The target was Cupin type-2 domain-containing protein.

Target sequence: MSDTDPVLKRSDEIDYDSVDAAEGMRKGVLIDDSDGAPNFAIRRFELDAGAEVPEHTNEIEHEQYVLAGEYVVGIGDEEYTVSAGDSLLIPAGVVHWYRNEGDQPGAFICAVPNGDDAIELVEE

Starting nanobody sequence: DVQLVESGGGLVQAGGSLRLSCAASGFTFSSYAMYWGRQAPGKGREWVSFISSDGSLTAYASSVKGRFTISRDNAKNTLYLQMNNLKPEDTALYYCAKPTDEEYLKLLSWGQGTQVTVSS

The two are predicted to dock like this:
Amino acid sequence: MSDTDPVLKRSDEIDYDSVDAAEGMRKGVLIDDSDGAPNFAIRRFELDAGAEVPEHTNEIEHEQYVLAGEYVVGIGDEEYTVSAGDSLLIPAGVVHWYRNEGDQPGAFICAVPNGDDAIELVEE
Amino acid sequence: DVQLVESGGGLVQAGGSLRLSCAASGFTFSSYAMYWGRQAPGKGREWVSFISSDGSLTAYASSVKGRFTISRDNAKNTLYLQMNNLKPEDTALYYCAKPTDEEYLKLLSWGQGTQVTVSS
């Protein structure tokens, strides 16, 4: 098959966009299929101190690694306090939410398979 | 117009079983993942289960895992929830839902619900 060229993006080349339904959260796409990655994407999320992200689902699973901060993650009907160095699996279709009640920003890496990664809000 | 019509609820004794159905119309059912949710009296709506559009992936709330089974029949545009070993805490109005079509921020579009009441 045709090869994809290697890609390096510098940290200052990543555009971060606000997540509309999640005040205080920003999403940066690090590497995805637009770079030629055939199987999955890696994204970095930032979560401001005091941010609350409402319940939502995604139709694809999310693997996460916490980079910074200490915050609460709801997954299904369980709650977890996470901190830098922790790893998470959010299975496809499972409801989850975030609450950063501390005074420090949070951040995590999120790996997802290629496909529809739209956020699906549970509450209207 | 999207329509989701739940049925199959009723009154059942603890330990019993019910099978809920959700008849879907007004959209291409086989193109959408589907969800079940429930709302107990005086509580907010809670997520219960998920099934992918082709049925290959499922997920459940921990409170129902091992007792409830979600399934779908794409030829009949129907979603199901088999509920076994029912408990009084399963008493709730049960809703099915489909995602809306927004690109980045989908909502769930819920049906009217079917009542399940589990007596002790």

All structures and binding effects described here were predicted by computation, and none was measured.

The first mutant, F50L, was predicted to bind more weakly than the starting design, which remained the running best. The binder's Phe50 (numbered sequentially along the chain, as are all residues here) lay in CDR2 and rested against Ala92 and Gly93 in a target loop. The leucine mutant could not be placed reliably on the target. Such small residues leave their backbone exposed, and a flat ring may cover it better than a branched side chain does.

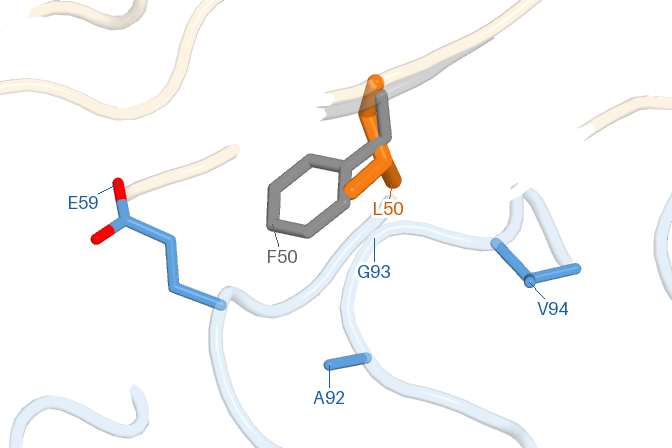
F50L overlaid on the earlier design's pose, with the old side chain in gray, the new one in orange, and target residues Glu59, Ala92, Gly93 and Val94 in blue. Throughout, dashed lines are the polar contacts of just the one model drawn; a bond that most other predictions lack is treated as absent in the text.

The predicted affinity conferred by K106P trailed that of the running best. Lys106, in the binder's CDR3, formed a salt bridge with target Asp116, lay against Ala118 and Glu120, and made backbone-to-backbone hydrogen bonds with Ile119 and Leu121 of a target strand. Proline has neither a positive charge nor a backbone NH, so it could have disrupted both the salt bridge and the pairing, although no dependable complex emerged to show this.

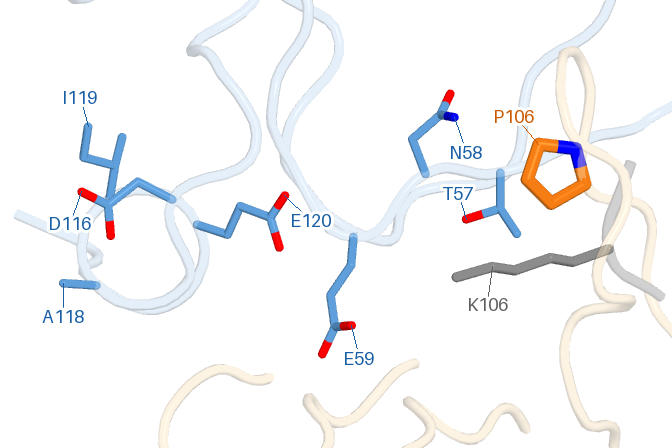
K106P, with target residues including Asp116, Ala118, Ile119 and Glu120.

With the running best as the baseline, L108N lowered the computed affinity for the target. The binder's Leu108, also in CDR3, paired its backbone with target Leu121 and leaned on Val122. The mutant's position on the target was uncertain, but a polar amide is plausibly a poorer neighbor for valine than leucine is.

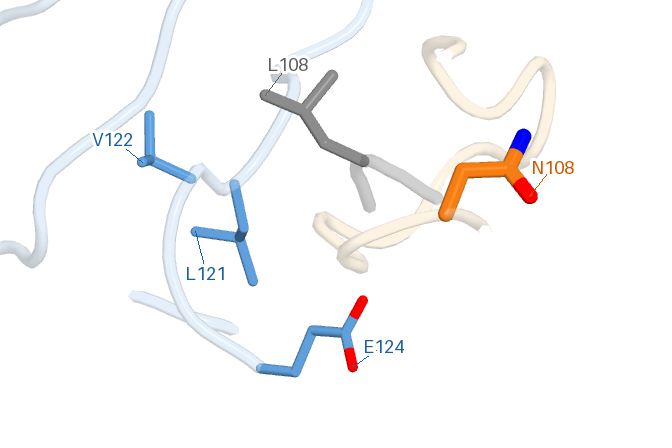
L108N overlaid on the earlier design's pose, beside target Leu121, Val122 and Glu124.

Y104F was predicted to impair binding. Tyr104 in the binder's CDR3 only grazed target Ala118 and Ile119, yet removing its hydroxyl left no convincing model of the complex. These slight contacts did not explain the loss.

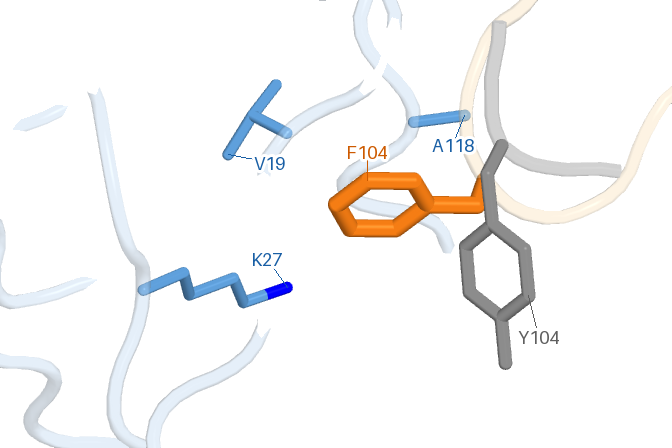
Y104F, with target Val19, Lys27 and Ala118.

A33R was evaluated for its effect on binding, and the prediction was unfavorable. Ala33 in the binder's CDR1 sat against target Glu59. An arginine beside a glutamate can form a salt bridge, but only if there is room for it. This mutant had no well-defined binding mode, which suggested that the long side chain did not fit where a methyl group had.

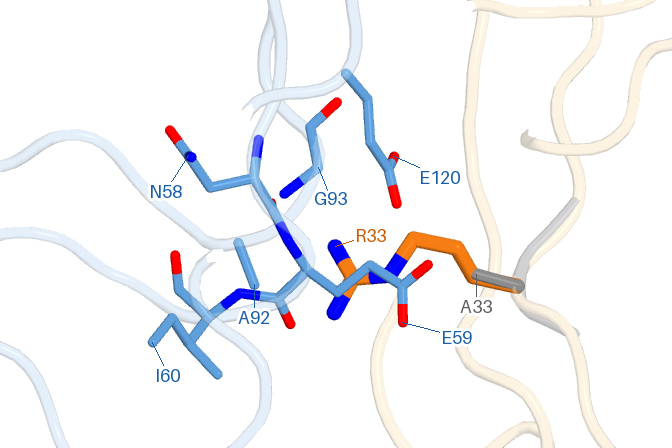
A33R overlaid on the earlier design's pose, with target residues including Asn58, Glu59 and Ile60.

Set against the running best, the L108F mutant was expected to bind more weakly. Phenylalanine kept the hydrophobic character of the binder's Leu108, but the complex was too uncertain to tell whether the contacts with target Leu121 and Val122 survived. Since asparagine had also lost ground, the site seemed to favor leucine's size and shape as well as its nonpolar surface.

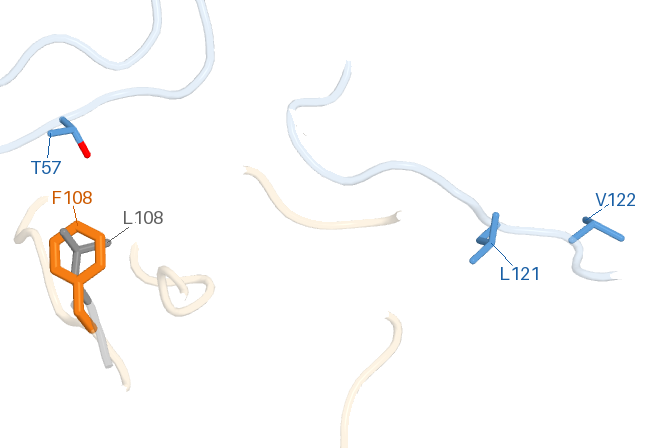
L108F, with target Thr57, Leu121 and Val122.

The modelled affinity of F50Q fell short of that of the running best. The mutation put a flexible, polar side chain where the binder's ring had covered target Ala92 and Gly93, and no reliable arrangement of the two proteins was found. Like the leucine result, this pointed to a need for a broad, flat surface at position 50.

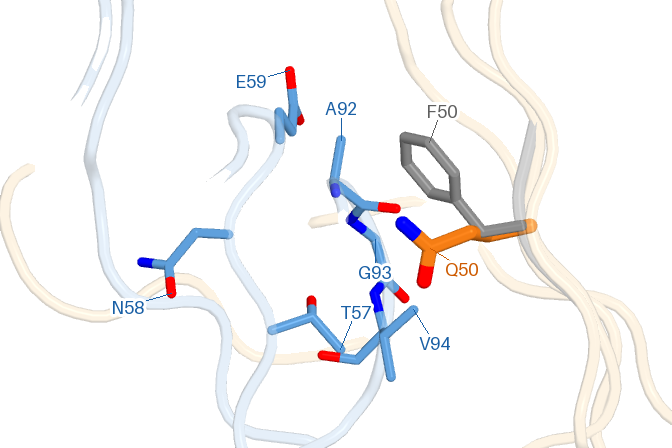
F50Q overlaid on the earlier design's pose, with target residues including Ala92, Gly93 and Val94.

Relative to the running best, L105I raised the predicted affinity. Leu105 in the binder's CDR3 had touched target Ala21, Ile119 and Leu121. Isoleucine kept the contacts with Ala21 and Leu121 and exchanged Ile119 for Asp20. It is the same size as leucine but branches closer to the backbone, a shape that may have fitted better between the target's loop and strand, and one that generally favors an extended chain. The L105I mutant became the running best.

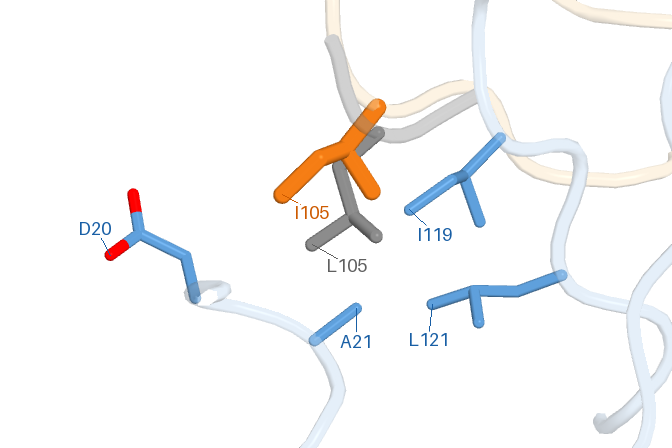
L105I, with target Asp20, Ala21, Ile119 and Leu121.

Y104F, now made alongside the inherited L105I, was predicted to impair binding severely. In this running best, the binder's Tyr104 made a backbone-to-backbone hydrogen bond with target Ile119, whereas the mutant again could not be positioned with confidence. Phenylalanine has the same backbone atoms, so that bond alone did not explain why the hydroxyl mattered.

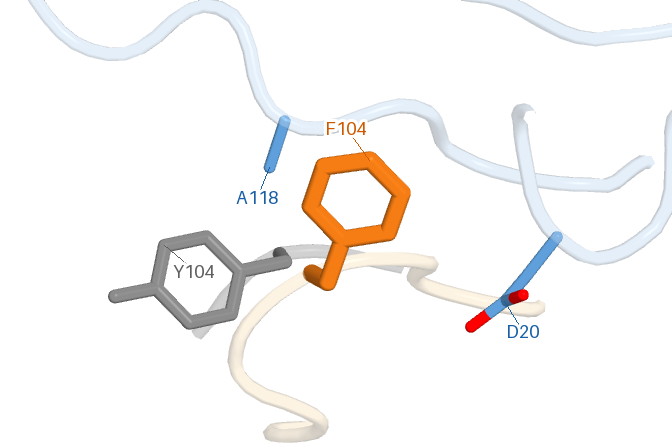
Y104F, with target Asp20 and Ala118.

When Y35W was evaluated, the computed effect on binding was roughly neutral. Tyr35 in the binder's CDR1 had hydrogen-bonded to target Thr57 and Glu120 and lain against Thr57 and Gly93. Tryptophan gave up those two bonds, made a new one to the backbone of Gly93, and spread across Thr57, Glu59, Gly93 and Glu120.

Nearby, the binder's Leu108 gained a contact with target Glu120 while its Pro99 lost one, and its Trp47 lost a hydrogen bond to the Gly93 backbone. The gains and losses apparently cancelled, and the running best kept Tyr35.

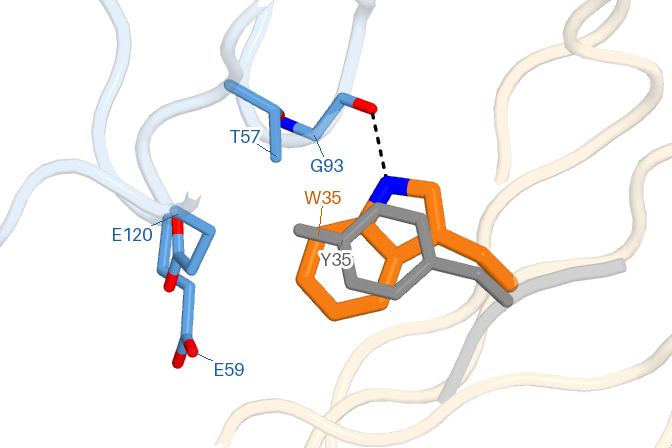
Y35W, with target Thr57, Glu59, Gly93 and Glu120.

Compared with the running best, the K106G mutant was predicted to bind far more weakly. Glycine removed the binder side chain that had paired with target Asp116 and run alongside Ala118 and Glu120, and no trustworthy complex resulted. Its flexibility may also have loosened the backbone pairing with target Ile119 and Leu121.

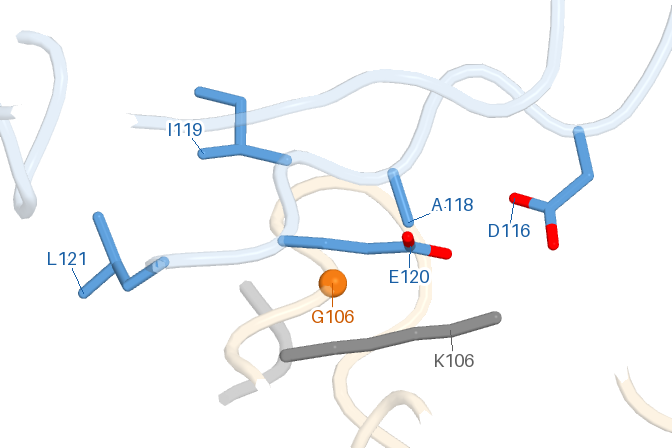
K106G overlaid on the earlier design's pose, with target Asp116 and Ala118 through Leu121.

The computed affinity conferred by F50G lay far below that of the running best. With no side chain at binder position 50, nothing replaced the ring over target Ala92 and Gly93, and the mutant's placement was unresolved. The likely cost was an empty space where there had been close packing.

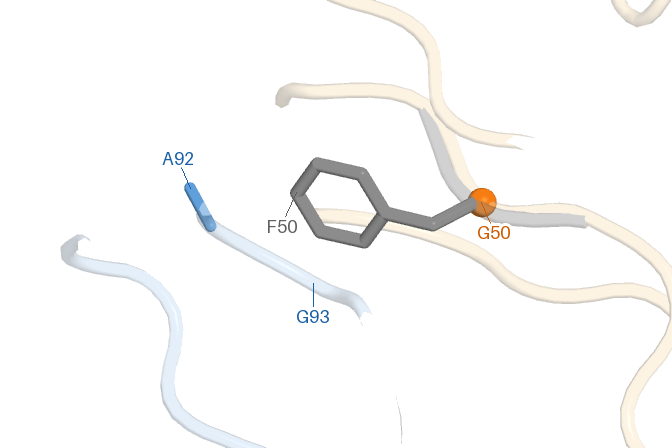
F50G overlaid on the earlier design's pose, with target Ala92 and Gly93.

With the running best as the baseline, L107V greatly raised the predicted affinity. Leu107 in the binder's CDR3 had contacted only target Leu121, whereas valine touched both Leu121 and Glu124. Elsewhere, Arg45 in the binder's framework gained a salt bridge with target Glu123. The shorter, beta-branched valine may have steadied the extended CDR3 backbone and let the target's acidic C-terminal tail settle against the nanobody. This mutant, carrying L105I/L107V, became the running best.

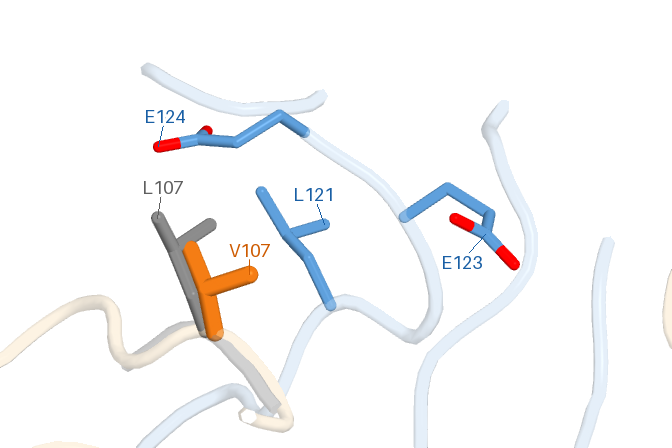
L107V, with target Leu121, Glu123 and Glu124.

K106A was expected to impair binding sharply. Alanine lacks both proline's rigidity and glycine's flexibility, so it should in principle have allowed the binder's backbone to pair with target Ile119 and Leu121. Even so, the mutant yielded no credible bound structure. All three replacements removed the lysine's charge and length, which implicated its salt bridge to target Asp116, its packing against Ala118 and Glu120, or both.

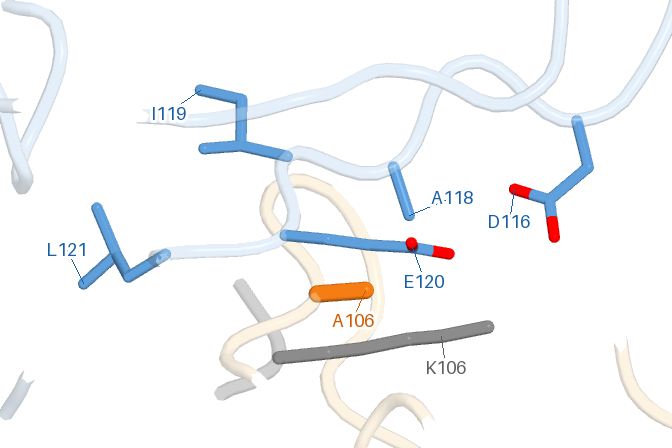
K106A overlaid on the earlier design's pose, with target Asp116 and Ala118 through Leu121.

F50Q was evaluated again, this time in the L105I/L107V background, and the prediction for binding was strongly unfavorable. The binder's Phe50 still covered target Ala92 and Gly93 in the running best, and the glutamine mutant once more lacked a clear binding mode. The improved CDR3 evidently could not make up for losing the ring in CDR2.

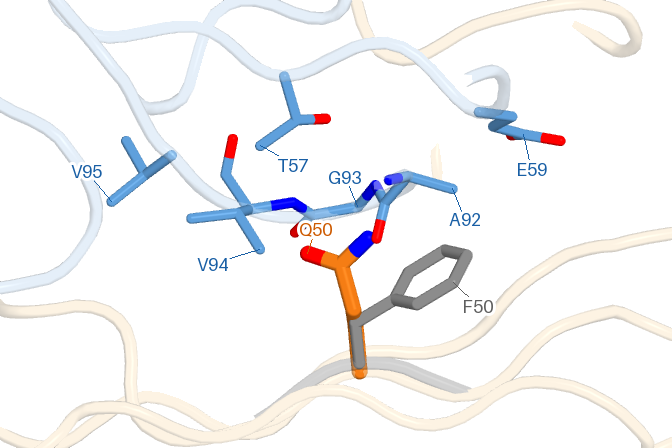
F50Q overlaid on the earlier design's pose, with target residues including Ala92, Gly93, Val94 and Val95.

The best design overall was L105I/L107V. It ranked far above the starting nanobody in predicted binding, and its interface was modelled with moderate confidence.

Final sequence: DVQLVESGGGLVQAGGSLRLSCAASGFTFSSYAMYWGRQAPGKGREWVSFISSDGSLTAYASSVKGRFTISRDNAKNTLYLQMNNLKPEDTALYYCAKPTDEEYIKVLSWGQGTQVTVSS

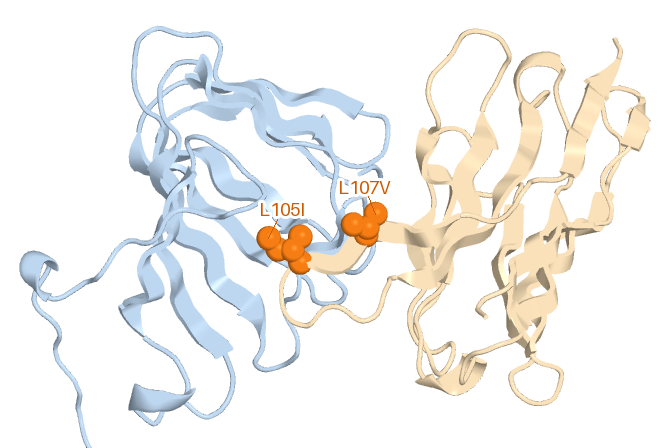
The whole final complex, with the target in pale blue, the binder in pale orange, and the side chains changed by L105I/L107V as orange spheres.

Taken together, the predictions favored a binder whose CDR3 ran along the target's C-terminal strand, with the backbones of binder residues 104, 106 and 108 hydrogen-bonded to target Ile119 and Leu121. Within that stretch they preferred beta-branched hydrophobic side chains to leucine at two positions: isoleucine at 105 and valine at 107. They also favored a long, positive lysine at 106 facing target Asp116, leucine at 108 against target Val122, and tyrosine at 104, for reasons the contacts left unclear.

Outside CDR3, the models favored phenylalanine at binder position 50 over target Ala92 and Gly93, a small residue at 33, and either tyrosine or tryptophan at 35. The framework contributed contacts that no mutation tested: Arg45 with target Glu123, Trp47 with target Gly76 and Gly93 through Val95, Ser62 and Ser63 with target Asp77, and Trp110 with the backbone of target Val122. The changes to avoid in the binder, according to these predictions, were removing the ring at 50, the lysine at 106 or the hydroxyl at 104, placing arginine at 33, and putting a polar or aromatic side chain at 108.